User: The target is chemotaxis protein CheY from Sphingomonadaceae: MTPEKILVAPSPLIAIVDDDSGVRGSLDSLLRSAGMRGIGFAHAEDLLASTFSERVACVVTDLHMPGMTGLELQSEMTRRGCAAPVILMTAFPTEAAQNQAMAGGATAFLVKPIDPDALLDAIESVLP

The starting nanobody, with each chain numbered sequentially, is: QVQLQESGGGLVQPGGSLRLSCIASGRDEKIHNRGWFRQVPGKERTFVSGILPNGKTTYYVNSVKGRFTISRDRAKNTVYLQMNSLKPEDTAVYYCAAREPPPRPIYWGQGTQVTVSS

Predicted starting complex, target first:
């Protein structure tokens, strides 16, 4: 292959699942600043119903949301065989939730307000 | 398949230290999360500490923060748990764990006993 120019692959796409639009907006801005793309969902069910559940490089999800929780989303993605790594966020951490997330294979369990560097480190650790 | 082998457990007095090691068979690049869990007889296995593939980002259950340190030697495919200021409540079988992205199962070692008593 000897093209006159080499096209750069698209930026990684990260799902952001949080019922707070301000959080979704802030995380989208953070991702863009790091050369990534975000796609936001207010509900975990919306991500699961979309084609993005099999296309995103990583899922960043709030733990406590109306309807399906972040832990339930993690479990459902595992049951479906989705390959995307999961990062959980919460303002109300408990040892039980942390244990469940980490035992379920979560990349990280982050406490709000989110440290931008910790989130980016976690996401970058699972990107190709 | 990933195989994990723990070592470094033993009997120690309260206030003492132990260093656990976990060697993985296989390349570290295929294992995203490495960590430690512990289990007291009759109870479920609970999370202790984890480390991301970057070797820098670490996580701890609150009861061990400041006393336990997880670290990773990529050249040796080995994860360590340095346990200081040990307490009787730290007595458990310690398992190292490795997790690839779903749908793959969590891989567990055979476990190493840590006993803290006078």
């Amino acid at each position: 292959m000897t093209p006159e120019k080499i096209l750069v692959a698209p930026s990684p796409l990260i799902a952001i699942v949080d019922d707070d639009s301000g959080v979704r907006g802030s995380l989208d801005s953070l991702l863009r600043s790091a050369g990534m793309r975000g796609i936001g969902f207010a509900h975990a069910e919306d991500l699961l119903a979309s084609t993005f559940s099999e296309r995103v490089a990583c899922v960043v999800t709030d733990l406590h949301m109306p309807g399906m929780t972040g832990l339930e989303l993690q479990s459902e993605m595992t049951r479906r065989g989705c390959a995307a790594p999961v990062i959980l966020m919460t303002a109300f951490p408990t040892e039980a939730a942390q244990n469940q997330a980490m035992a379920g294979g979560a990349t990280a369990f982050l406490v709000k307000p989110i440290d931008p560097d910790a989130l980016l480190d976690a996401i970058e650790s699972v990107l190709p | 398949q990933v195989q994990l082998q723990e070592s470094g457990g033993g009997l120690v007095q309260p206030g003492g230290s132990l260093r656990l090691s976990c060697i993985a068979s296989g390349r570290d690049e295929k294992i995203h999360n490495r960590g430690w869990f512990r289990q007291v007889p009759g109870k479920e296995r609970t999370f202790v500490s984890g480390i991301l593939p970057n070797g820098k980002t670490t996580y701890y259950v609150n009861s061990v923060k400041g006393r336990f340190t997880i670290s990773r030697d990529r050249a040796k495919n080995t994860v360590y748990l340095q346990m200081n200021s040990l307490k009787p409540e730290d007595t458990a079988v310690y398992y190292c764990a490795a997790r690839e992205p779903p749908p793959r199962p969590i891989y567990w070692g055979q476990g190493t006993q840590v006993t803290v008593s006078s």

All structures and binding effects here are computed predictions, not experimental measurements.

What does the binder change N54→M in CDR2 do?

Reply: The starting design has no reliable placement on the target, so N54's partners are unknown. The variant is expected to be a weaker binder. Its placement is just as uncertain, leaving no structural explanation.

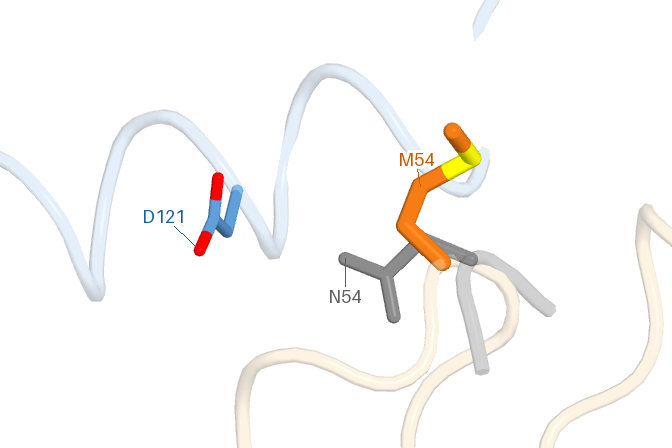
N54→M near target D121, with the old side chain gray, the new one orange and target residues blue. Dashes in these pictures mark polar contacts in a single prediction; the text goes by what most predictions agree on, which may be fewer bonds.

User: What about K56→R, also in CDR2?

Reply: K56's contacts are likewise unknown. The change is predicted to boost binding, and this variant becomes the current lead. R56 makes no consistent target contact, so the cause is unclear.

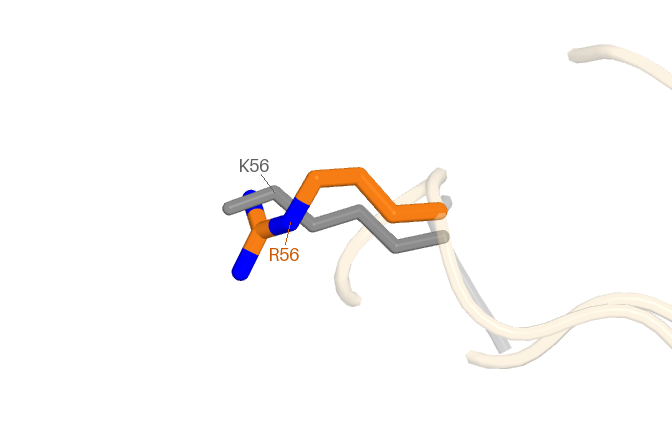
K56→R, with no target residue close enough to draw.

User: Suppose N33→V in CDR1, T57→S in CDR2 and P103→G in CDR3 come together.

Reply: N33 hydrogen-bonds to the backbone of target A106 and T107, T57 grazes target D121, and P103 rests on target G81. The combination is predicted to be highly beneficial, and all three changes carry forward.

V33 has no lasting partner, S57 hydrogen-bonds to D121, and G103 skims target T78, C82 and A83. Binder R34 now bonds to the T107 backbone, while binder L52 and N54 settle against target D121 and S125, respectively. The loops may fit better, but no single change can be credited.

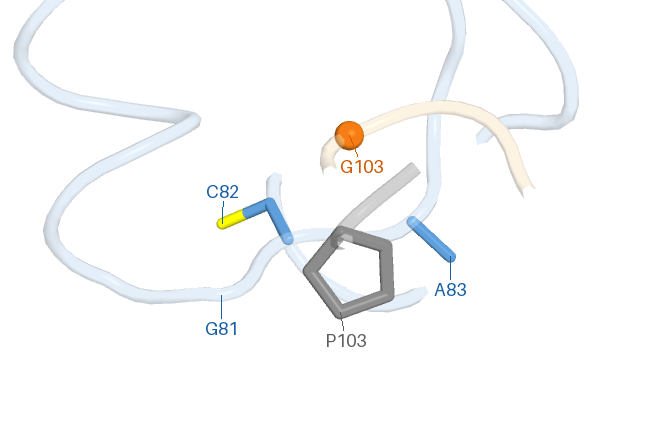
P103→G beside target G81, C82 and A83.

User: How do N54→K, R56→E and Y59→I fare together in CDR2?

Reply: In the current lead, N54 lies against target S125, R56 forms salt bridges with target D121 and E124, and Y59 sits on target A108. This variant is inferior by the score. K54 keeps S125 and bonds to the target L127 backbone, but E56 loses both bridges and I59 only brushes target Q98 and F109. Charge repulsion at E56 plausibly contributes, though the effects are not separable.

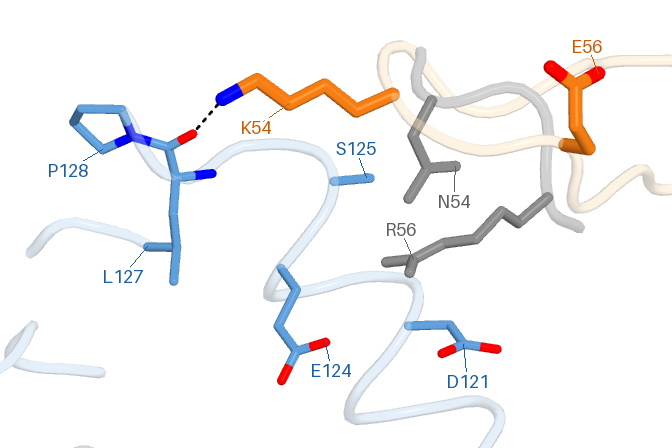
N54→K and R56→E near target D121, E124, S125 and L127.

User: And Y59→H alone?

Reply: Y59 packs against target A108. Histidine is predicted to diminish binding sharply. It finds no stable contact, and binder R56 stops packing against target D121. The smaller, more polar ring probably cannot cover the surface that tyrosine does.

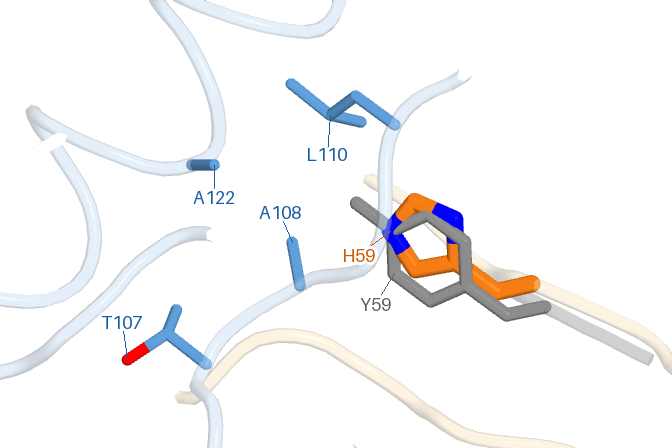
Y59→H among target T107, A108, L110 and A122.

User: What happens with R56→D?

Reply: R56 lies against target D121 and pairs with its charge and that of E124. Aspartate is predicted to be deleterious. D56 has no steady partner and binder Y59 leaves target A108, although binder N54 gains a bond to the target S125 backbone. The two target acids likely repel another carboxylate.

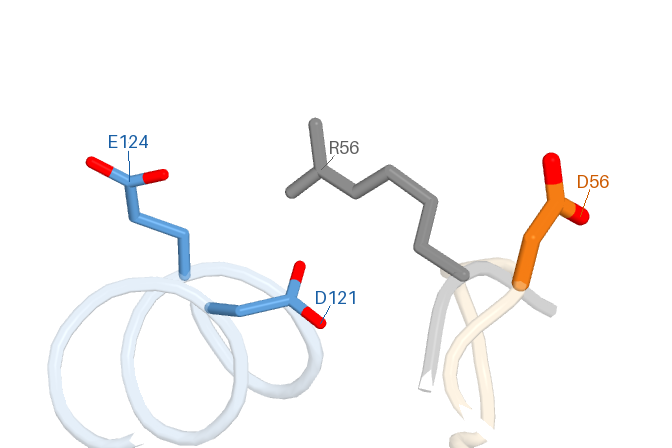
R56→D near target D121 and E124.

User: How does I106→H in CDR3 compare?

Reply: I106 rests on target A103 and G105. The variant is expected to be a much weaker binder. H106 keeps both contacts and even hydrogen-bonds to the A103 backbone, but binder R56 and S57 lose interactions with target D121, as does Y59 with target A108. Accommodating the polar ring may shift the binder at CDR2's expense.

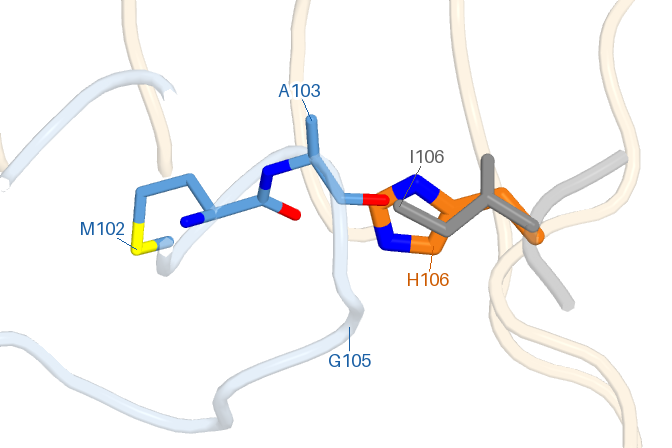
I106→H beside target M102, A103 and G105.

User: What about combining R34→K in CDR1 with S57→N and I106→M?

Reply: R34 bonds to the target T107 backbone, S57 bonds to target D121, and I106 touches target A103 and G105. By the score, the combination is inferior. K34 bonds to the G105 backbone instead, N57 hardly reaches D121, and M106 retains only G105. Binder L52, N54 and R56 also lose packing on the target's D121–S125 helix, suggesting a general loosening that cannot be pinned on one change.

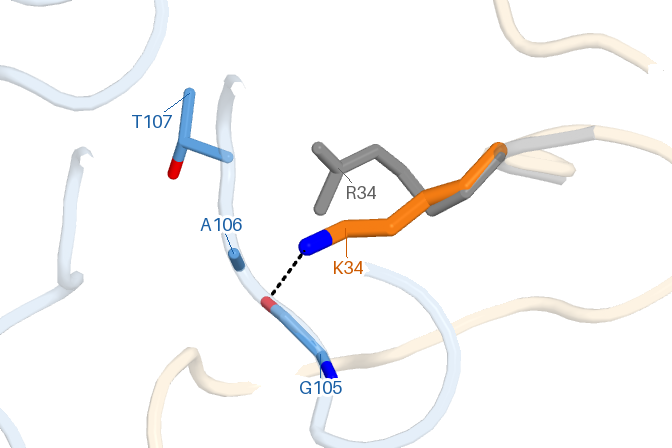
R34→K near target G105, A106 and T107.

User: What does N54→H do?

Reply: N54 sits against target S125. The change is predicted to be about neutral, so the current lead stays. H54 keeps that same contact, which may explain the similar result. An added bond from the binder S57 backbone to target D121 brings no evident benefit.

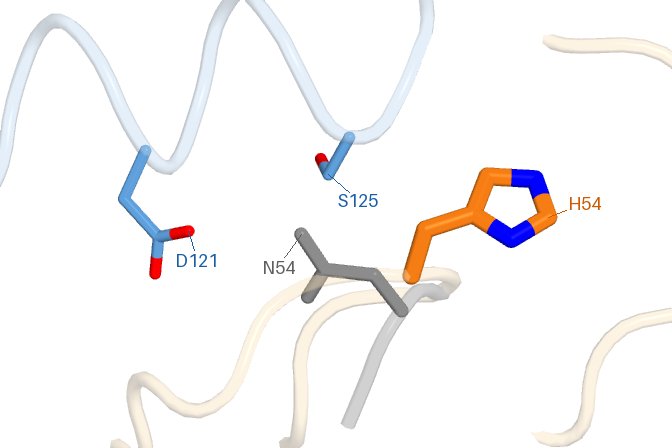
N54→H beside target D121 and S125.

User: And N54→R?

Reply: Again, the asparagine touches target S125. This variant is expected to be a stronger binder and becomes the current lead. R54 preserves the packing and hydrogen-bonds to the backbone of target S125 and L127. The binder backbone at R56 and S57 now bonds to target D121, while R56 gives up its packing and salt bridge there. Arginine's reach and multiple donors likely suit the exposed carbonyls where the target helix ends.

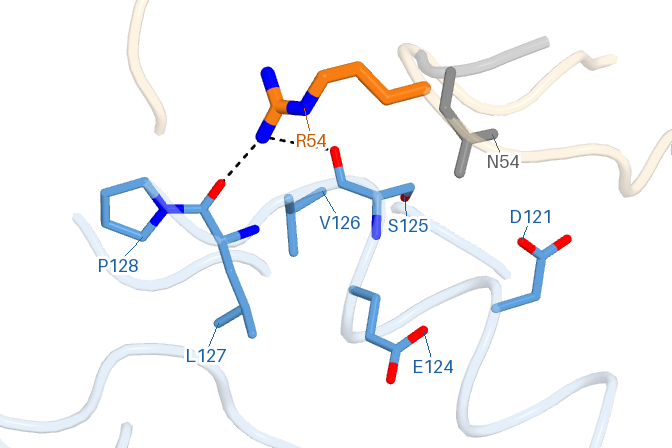
N54→R with target D121 and E124 through P128.

User: What is the effect of H32→N in CDR1?

Reply: H32 has no persistent target contact in the current lead. Predicted binding is essentially unchanged, and the change is not kept. N32 is also unengaged, probably explaining the tolerance. Elsewhere, binder R34 and R45 gain hydrogen bonds to target G105 and N99, respectively, while binder P53 leaves target S125.

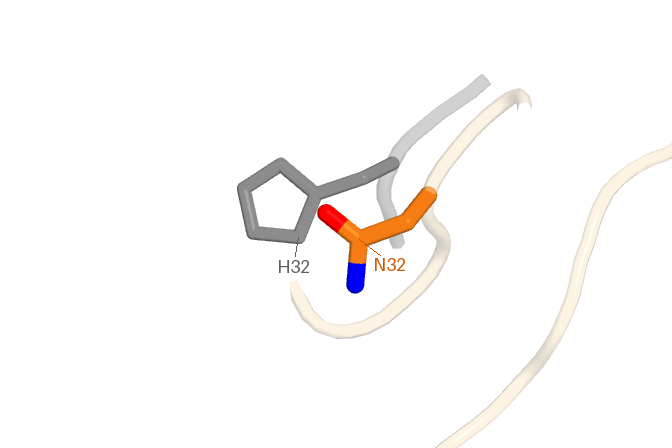
H32→N, with no target residue near enough to show.

User: How about P53→R in CDR2?

Reply: P53 leans on target S125. Replacing it is predicted to diminish binding. R53 finds no regular partner, and binder R99 and I106 lose interactions with target G105. New packing by binder H32, V33 and P102 apparently does not compensate. Proline's rigidity may help hold the loop in shape.

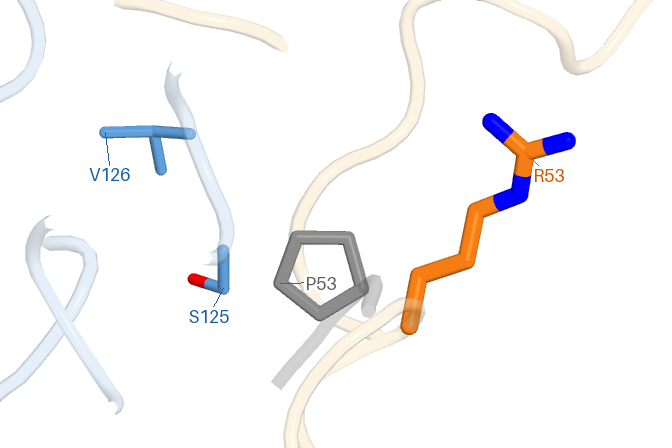
P53→R near target S125 and V126.

User: What if CDR2 takes L52→N, R54→N and G55→Y?

Reply: L52 covers target D121, A122 and S125, R54 bonds to the target backbone at S125 and L127, and G55 lightly touches D121 and S125. The set is predicted to be deleterious. Both asparagines bond to D121 and touch S125, while Y55 makes no firm contact. Binder R56 regains its D121 salt bridge, but the backbone bonds from R56 and S57 disappear. Lost nonpolar packing and backbone bonding may outweigh the gains, with each change's share unknown.

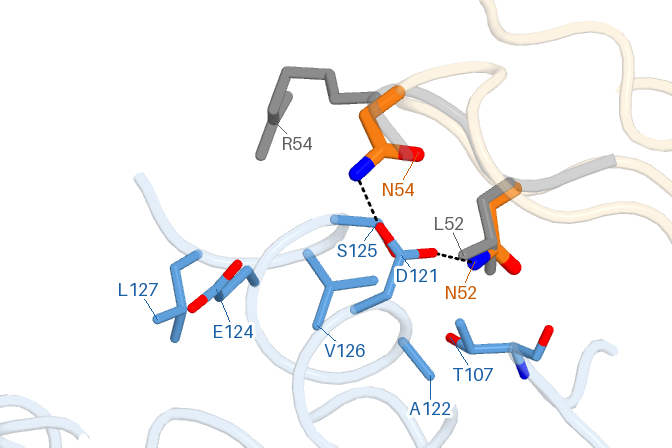
L52→N and R54→N near target D121, A122, S125 and L127.

User: What comes of Y59→R?

Reply: Y59 still rests on target A108. The variant is far inferior by the score. R59 touches and hydrogen-bonds to target Q98 and bonds to the target F109 backbone, but the A108 contact goes, and binder L52 leaves target S125. New polar bonds seem a poor substitute for tyrosine's broad ring.

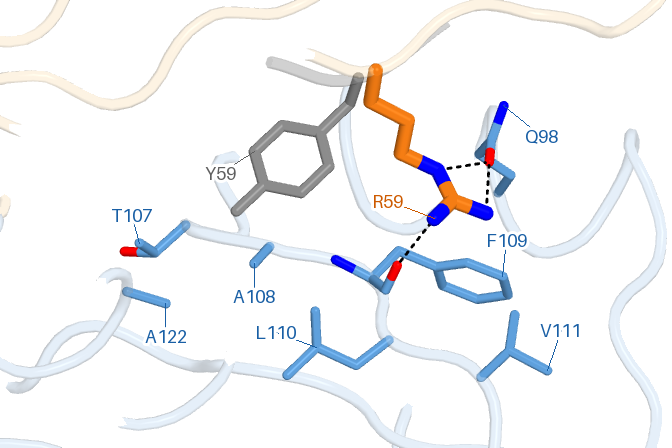
Y59→R among target Q98, A108, F109 and their neighbors.

User: And R99→L in CDR3?

Reply: Binder R99 touches target G105 and hydrogen-bonds to its backbone. Leucine is predicted to be beneficial and is kept. L99 holds the G105 contact without the bond. Binder R104 gains bonds to target T78 and the A84 backbone, and packs against G105 as binder I106 leaves it. A shorter, uncharged neighbor may let R104 settle onto the target.

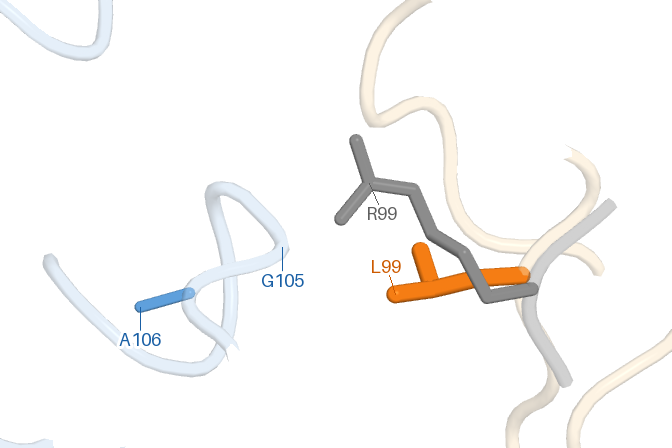
R99→L beside target G105 and A106.

User: Which design is best overall?

Reply: The one carrying N33→V, N54→R, K56→R, T57→S, R99→L and P103→G. It has a confidently modelled interface and is expected to be a much stronger binder than the start.

Its sequence is: QVQLQESGGGLVQPGGSLRLSCIASGRDEKIHVRGWFRQVPGKERTFVSGILPRGRSTYYVNSVKGRFTISRDRAKNTVYLQMNSLKPEDTAVYYCAALEPPGRPIYWGQGTQVTVSS

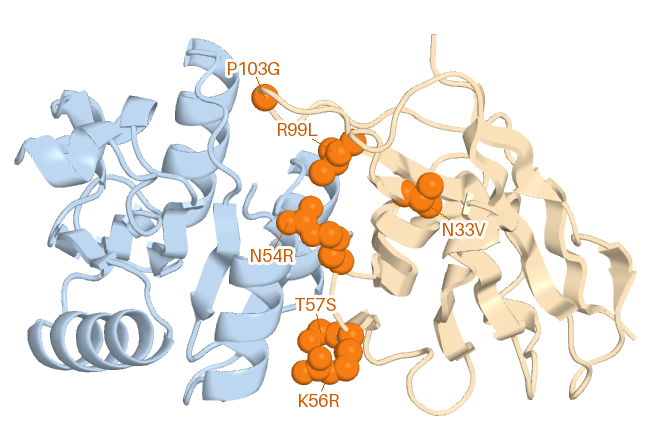
The final complex, with the target pale blue, the binder pale orange and side chains that differ from the start as orange spheres.

User: What does this target want from a binder?

Reply: The predictions favor a CDR2 that fits along the target's D121–S125 helix. That means nonpolar L52 and rigid P53 for packing, a long donor at R54 for the target L127 backbone, and small S57 bonding to D121 alongside the R56 backbone. Binder position 59 favors tyrosine against target A108.

In CDR3, they favor aliphatic L99 and I106 against target G105 and A103, P102 against target A83, and R104 donating bonds to target T78 and the C82 and A84 backbone. The framework contributes too, with aromatic F37 and F47 on target M102, and T46, Y60 and V61 along the target's E95–N99 stretch, though no variant tests these.

The predictions argue against an acid at binder position 56, arginine at 53, histidine or arginine at 59, and histidine at 106. They also disfavor gaining a hydrogen bond at the cost of Y59's packing.